Q: A tryptophan sits in a loop at this site on a protein-tyrosine-phosphatase. The binder is a 70-residue minibinder.

Target sequence: MVQSVLMVCLGNICRSPTAEAVLRRMAADAGLRLQVDSAGTGGWHVDKPPHPPAIRAAAARGYDLSALRARQVTERDFSRFDLIVAMDRDNLATLERLRPAGSGARLRLLLDYAGAACGGEVPDPYFTGDYETALDLIEAGCAGLVEALRRGCATQPQ

Starting binder: NFNMKDLFQLVLEIYKVLFKVESKKLQETLVEKLDEVDELGEKMDAGEFDKESSEEVEKIIEEVVEIANQ

Here is the predicted structure of the unmutated complex.
Amino acid sequence: MVQSVLMVCLGNICRSPTAEAVLRRMAADAGLRLQVDSAGTGGWHVDKPPHPPAIRAAAARGYDLSALRARQVTERDFSRFDLIVAMDRDNLATLERLRPAGSGARLRLLLDYAGAACGGEVPDPYFTGDYETALDLIEAGCAGLVEALRRGCATQPQ
Amino acid sequence: NFNMKDLFQLVLEIYKVLFKVESKKLQETLVEKLDEVDELGEKMDAGEFDKESSEEVEKIIEEVVEIANQ
């Protein structure tokens, strides 16, 4: 049973803090008791708030990111979380390299939960400037993840 | 003259250099350049991007290139 989820992107200032807030809200609305956190594969922005355009785009949809602060993924996260969810394949590859032998956390790509967008990636709006597309995709992935959590199949093969 | 797309591209180039350098001091300098580009982007969104801002972008590019060549 998945009870804890870590959302991961590169810098933990745009995509993964947004995904954390979205998942926390959707899980609560679905009646799930879920620990949700986020982190970055890179450590360059540690302790910074999310990027202002990300805060503004999320706030326009009712998600408050302003209290979140960036942190870097550590090996301990693979013991602390049942499921670690990457925004893109570079994030996923870095997580696979960091994973300690014998750790129990399952690694997944967010949009594998998103039906028609399955196998896709959430583009990094820090590079694209397109926070609306990233947020649309994050909401789609999180909605599918919540459904998978409700059915007890978030870590199932296929 | 620079636009928002140019600033996004500069952010990408700074990250490419960040992944290559091993010096923590150079990494800290590059993160400072990211902060400067972020500030210039906010000025551009606010309609406050002027000639001095363009000169700052050019300086950032030069500094990043110099670091990349070390």

How does the binder meet that tryptophan and its surroundings?

A: Every structure and binding verdict here comes from computation, not from experiment. The tryptophan is target W44, met by binder Y15, L18 and F19 from helix 1 and V31 from helix 2. Binder F8, V11 and L12 lie along the target's Y126 to G129 stretch. Binder D38 hydrogen-bonds to target H51 and Y126, while binder D35 and E42 form salt bridges with target K48 and R56, respectively.

Q: Does the binder mutation L12R enhance affinity over the starting design?

A: Yes, predicted affinity is enhanced, and this mutant becomes the current lead. L12, on helix 1, rests against target F127. Arginine keeps that packing and adds a hydrogen bond to the F127 backbone. Its long stem and polar tip probably let it do both jobs.

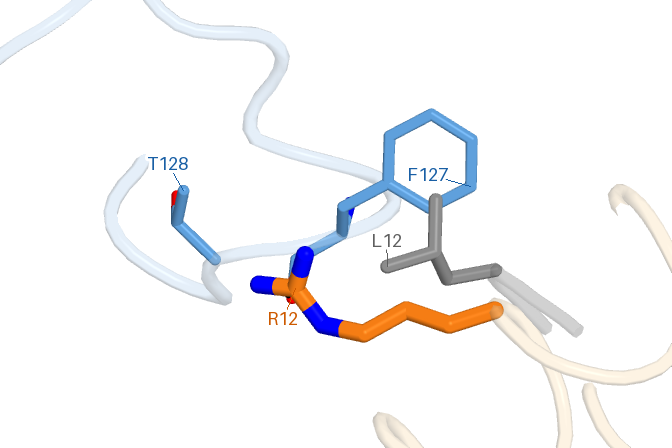
L12R beside target F127 and T128, with the old side chain gray, the new one orange and target residues blue. Dashes in these pictures mark polar contacts in a single prediction; the text counts only contacts that most of the models share.

Q: True or false: Q27M strengthens binding to the target.

A: False; predicted binding gets far weaker. Q27, on helix 2, only grazes target W44, and with methionine the binder has no reliable placement. A greasy side chain might seem suited to a tryptophan neighbor, and the faint original contact doesn't explain so large a loss.

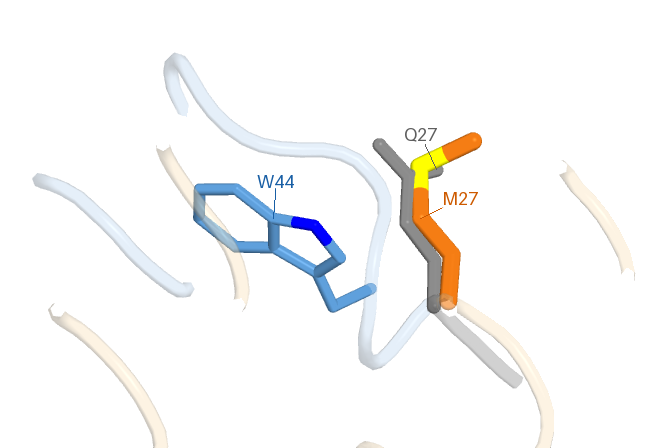
Q27M near target W44.

Q: Does D38F retain, exceed or fall short of the current lead's binding?

A: It falls short in the prediction. D38, on helix 2, packs against target H51 and Y126 and hydrogen-bonds to the latter. Phenylalanine keeps only the H51 contact. Binder Q27 gains packing with target W44, but that apparently cannot make up for letting go of Y126.

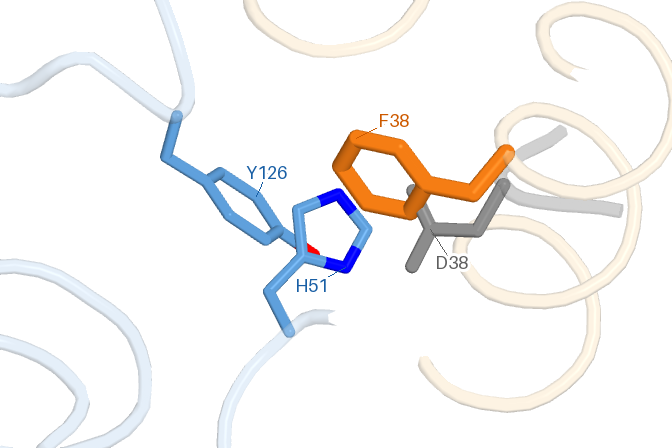
D38F with target H51 and Y126.

Q: Could D38T weaken the interaction?

A: Yes, it is expected to weaken it. Threonine also touches target H51 while losing both the packing and the hydrogen bond with target Y126. Simply being polar does not seem enough here.

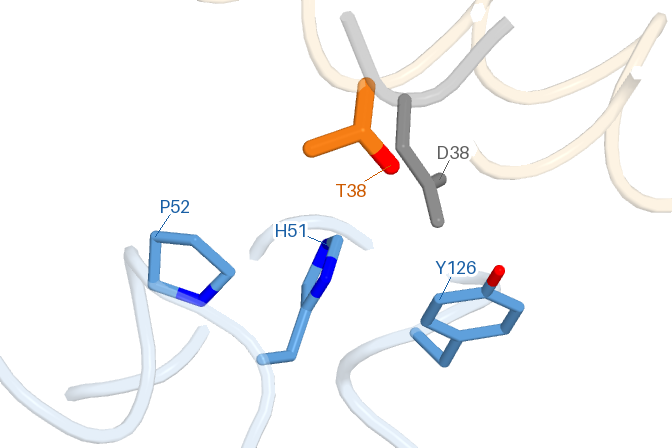
D38T among target H51, P52 and Y126.

Q: Does the L18K mutant show higher affinity than the current lead?

A: No, computed affinity is greatly diminished. L18, on helix 1, leans on target W44, whereas the lysine mutant has no dependable bound structure. A likely reason is the cost of putting a charge where a nonpolar side chain covers the indole ring.

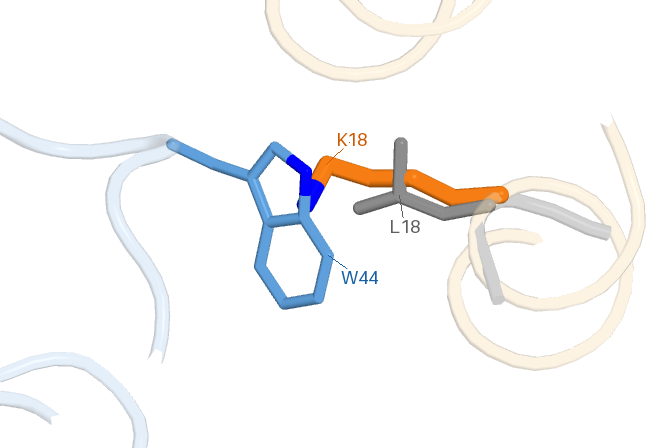
L18K near target W44, overlaid on the earlier design's pose.

Q: True or false: Y15Q improves binding.

A: False; modelled binding is much weaker. Y15, on helix 1, nestles against target W44, Y126 and F127 and hydrogen-bonds to target H45. With glutamine, no convincing complex emerges. Glutamine can make hydrogen bonds, but presumably cannot replace a broad ring touching both aromatic parts of the site.

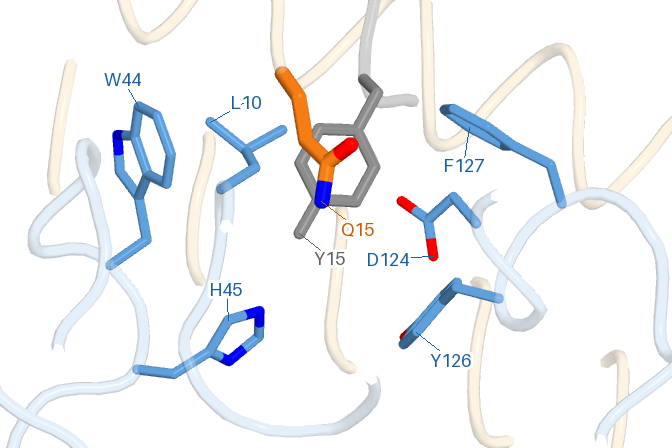
Y15Q with target L10, W44, H45, D124, Y126 and F127.

Q: Does F8L match, exceed or fall short of the current lead?

A: It exceeds it by a large predicted margin and becomes the current lead, keeping R12. F8, on helix 1, contacts target F127, T128 and G129; leucine contacts only G129. Elsewhere, binder E42 gains packing with target P52, and binder D45 a salt bridge with target R56. The smaller side chain may let the whole binder settle more comfortably.

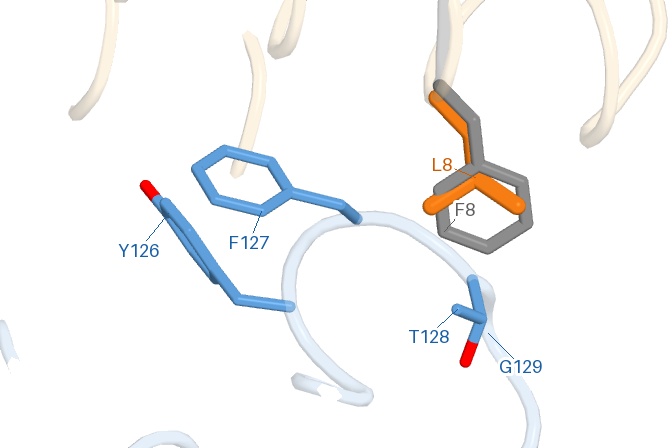
F8L along target Y126, F127, T128 and G129.

Q: Could R12E loosen the hold on the target?

A: Yes, weaker binding is predicted. Glutamate still lies against target F127, but the backbone hydrogen bond disappears. That fits a need for a donor: arginine can donate to a backbone carbonyl, while a charged carboxylate cannot.

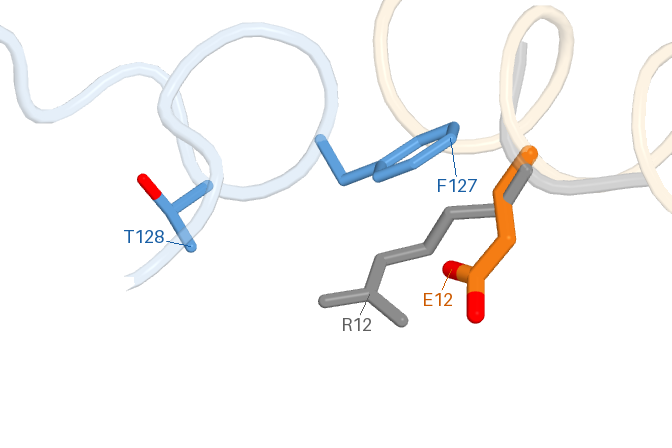
R12E beside target F127 and T128.

Q: Do F19M, D38F and V64T together enhance affinity?

A: Yes, predicted affinity rises, and all three enter the current lead. On helix 1, M19 keeps the contact with target W44 but gives up target L10. F38 loses the aspartate's hydrogen bond, yet this time packs against both target H51 and Y126. Position 64, on helix 3, has no lasting target contact before or after.

Binder Q27 now meets target W44 and binder L34 meets target Y126, while the recently gained contacts with target P52 and R56 vanish. This mutant alone cannot assign credit to any one mutation.

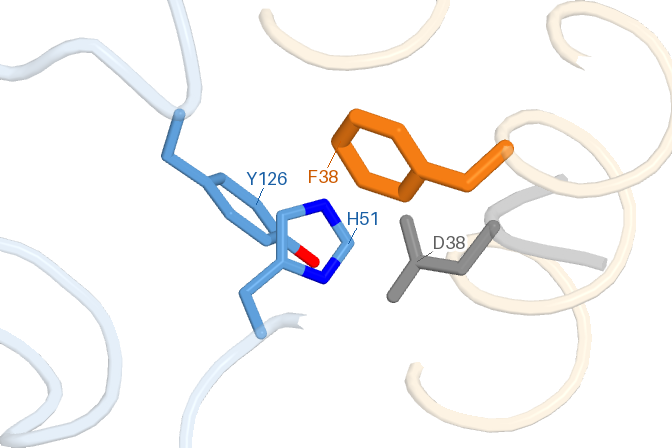
D38F next to target H51 and Y126.

Q: True or false: V11W tightens binding.

A: False; computed binding drops steeply. V11, on helix 1, fits against target Y126 and F127, and the tryptophan mutant cannot be placed with confidence. There is probably too little room beside those rings for an indole.

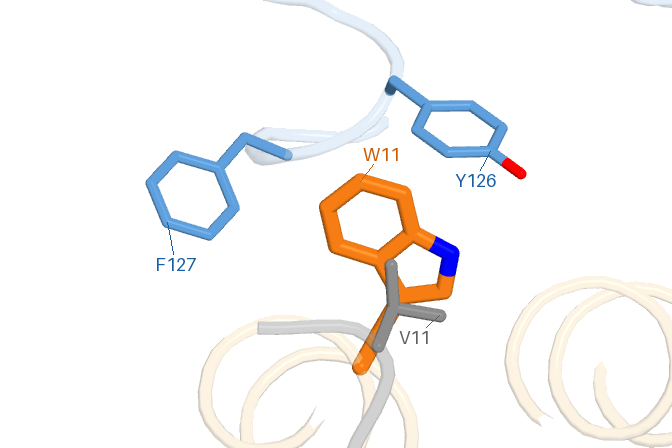
V11W with target Y126 and F127.

Q: Does V31K retain the current lead's binding, exceed it or fall short?

A: It is predicted to fall far short. V31, on helix 2, only brushes target W44, H45 and K48, yet lysine leaves the bound arrangement uncertain. A long, positive side chain could crowd this loop or repel target K48, so light contact need not mean freedom to mutate.

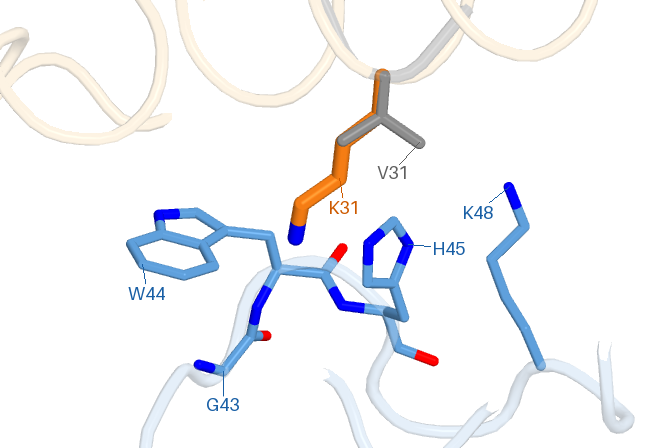
V31K near target G43, W44, H45 and K48, superimposed on the earlier design's pose.

Q: Could L8Q weaken the interaction?

A: Yes, the prediction is weaker. Leucine's packing against target G129 gives way to glancing contact with F127, T128 and G129. Binder L34 and F38 both lose target Y126, and F38 picks up target P52 and P53. A polar residue on helix 1 thus seems to disturb how helix 2 sits.

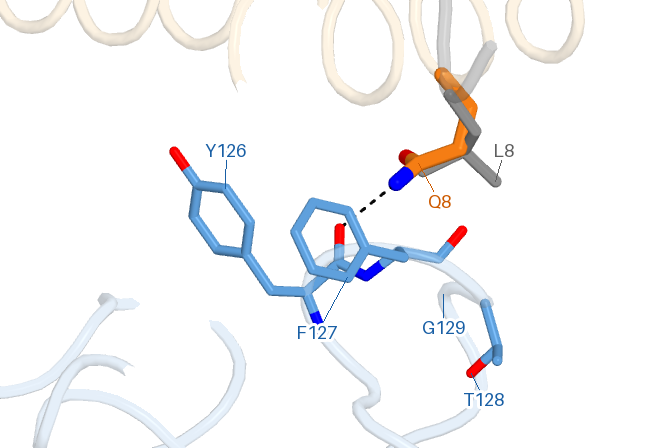
L8Q along target Y126, F127, T128 and G129.

Q: Does combining R12N, Y15M and F38H enhance affinity?

A: No, expected affinity is sharply diminished, with no trustworthy bound structure. The mutations replace the binder's hydrogen-bond partners for target F127 and H45, along with the phenyl ring against target H51 and Y126. Any of these could matter, and their effects cannot be separated here.

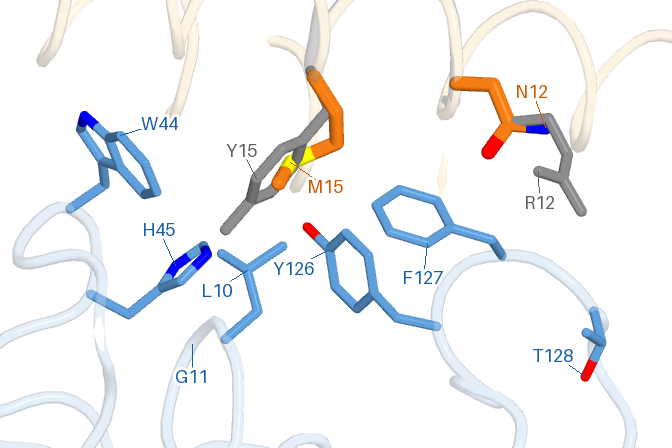
Y15M and R12N on the earlier design's pose, with target residues including W44, H45, Y126 and F127.

Q: True or false: going back to aspartate with F38D strengthens binding.

A: False; predicted binding gets weaker. Aspartate touches target H51 and Y126 and restores the hydrogen bond to Y126, but binder Q27 loses target W44 and binder L34 loses target Y126. This isolates a benefit of phenylalanine, reversing the earlier preference. Its value apparently depends on the binder's other changes, since it reaches Y126 in the current lead but not in the earlier single mutant.

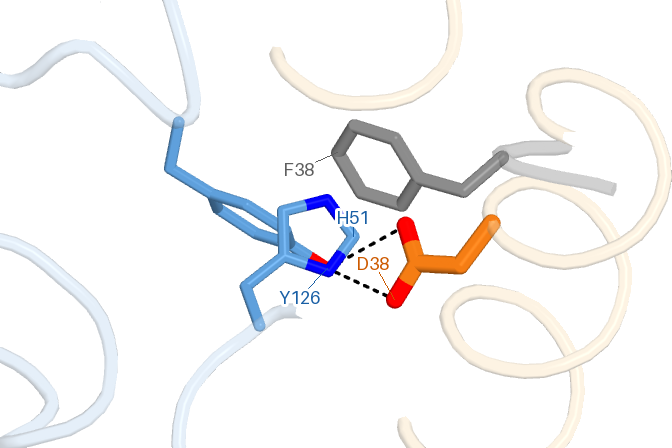
F38D with target H51 and Y126.

Q: Does Y15M alone keep, exceed or fall short of the current lead's binding?

A: It falls far short, as modelled. Y15 touches target L10, W44, Y126 and F127 and hydrogen-bonds to target H45; methionine yields no reliable complex. Hydrophobicity without the ring and hydroxyl seems insufficient, and this mutation could by itself account for the loss seen when it accompanies R12N and F38H.

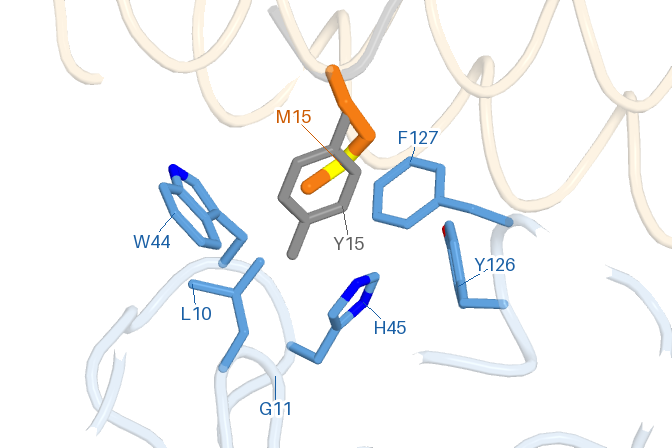
Y15M among target L10, G11, W44, H45, Y126 and F127.

Q: Could Y15R, L18Q and F38H together weaken binding?

A: Yes, they are expected to weaken it greatly, and the binder's position becomes uncertain. Side chains that cover target W44, H51, Y126 and F127 all become more polar. That plausibly suits this aromatic surface poorly, though no single mutation can be blamed.

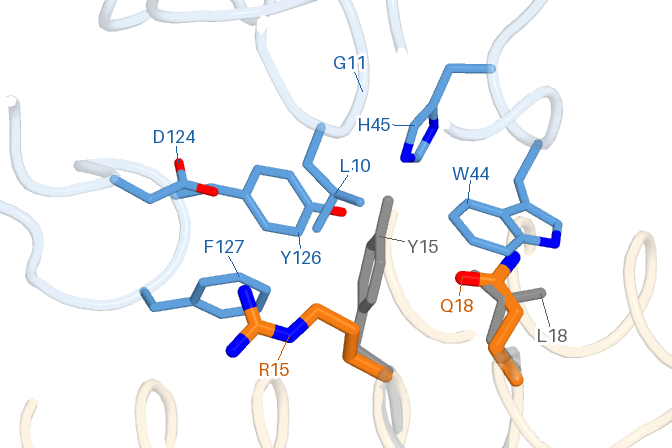
Y15R and L18Q on the earlier design's pose, with target residues including W44, H45, D124, Y126 and F127.

Q: Does L8N improve affinity over the current lead?

A: No, computed affinity is much lower. Asparagine loses target G129 and only skims F127 and T128. As with glutamine, binder F38 trades target Y126 for P52 and P53. Both amides suggest a preference for a nonpolar side chain here, even when the size is close to leucine's.

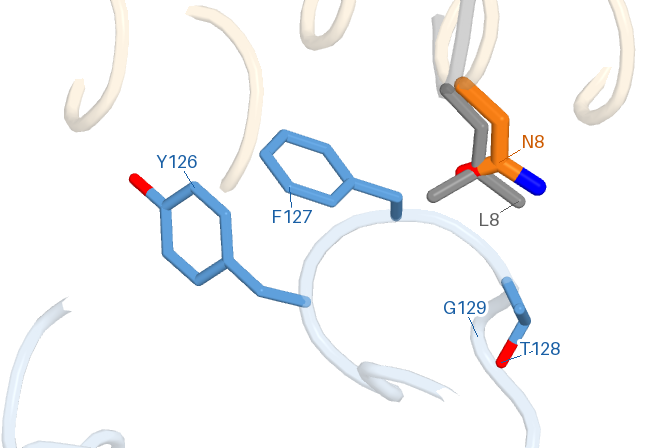
L8N along target Y126, F127, T128 and G129.

Q: True or false: L8Y, R12W and L34F together strengthen binding.

A: False; it is predicted to be far weaker. Y8 spreads beyond target G129 to Y126, F127 and T128. W12 keeps target F127 but lacks the backbone hydrogen bond, and F34, on helix 2, keeps target Y126. Meanwhile, binder Y15 loses its bond to target H45 and its packing with Y126, and binder Q27 loses target W44. The combined bulk may push the central tyrosine out of place.

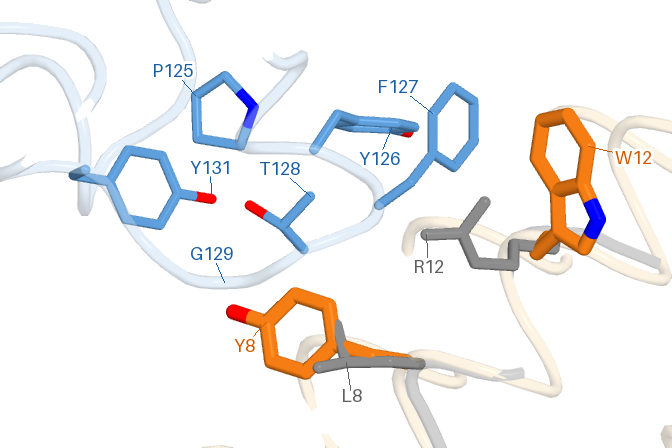
L8Y and R12W with target P125 through G129 and Y131.

Q: Does R12P retain, exceed or fall short of the current lead's binding?

A: It falls far short in the prediction. Proline still touches target F127 but cannot donate the hydrogen bond. It may also distort helix 1, which would help explain a larger loss than with glutamate.

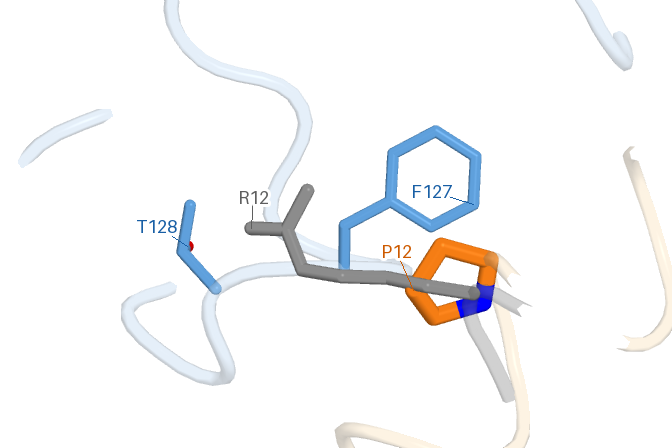
R12P beside target F127 and T128.

Q: Which design comes out best overall?

A: The one carrying F8L, L12R, F19M, D38F and V64T. Its predicted binding is far better than the starting design's, and its interface is modelled with confidence.

Final binder: NFNMKDLLQLVREIYKVLMKVESKKLQETLVEKLDEVFELGEKMDAGEFDKESSEEVEKIIEETVEIANQ

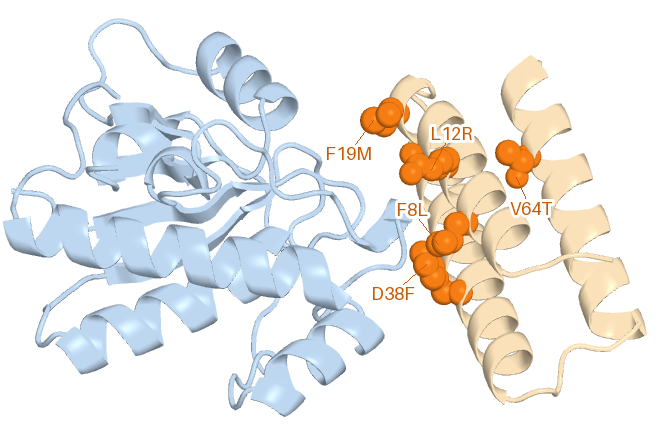
The whole final complex, with the target pale blue, the binder pale orange and side chains that differ from the start as orange spheres.

Q: What does this target want from a binder?

A: The predictions favor closely fitted packing around target W44, Y126 and F127. On the binder, that means tyrosine at 15, spanning those rings and bonding to target H45, with a compact valine at 11 and leucine at 18. They favor leucine at 8 over phenylalanine or an amide, and arginine at 12 to reach the target's backbone.

Binder M19 and Q27 add contact with target W44, and binder L34 with target Y126. Phenylalanine at 38 is preferred in the setting where it meets both target H51 and Y126. Binder D35 and E42 pair with target K48 and R56, though neither is tested by mutation.

The predictions argue against replacing Y15, adding lysine at 18 or 31, or placing tryptophan at 11, methionine at 27 or proline at 12. More contact at one position is no assurance of a better design, so each side chain is best judged by what happens across the whole interface.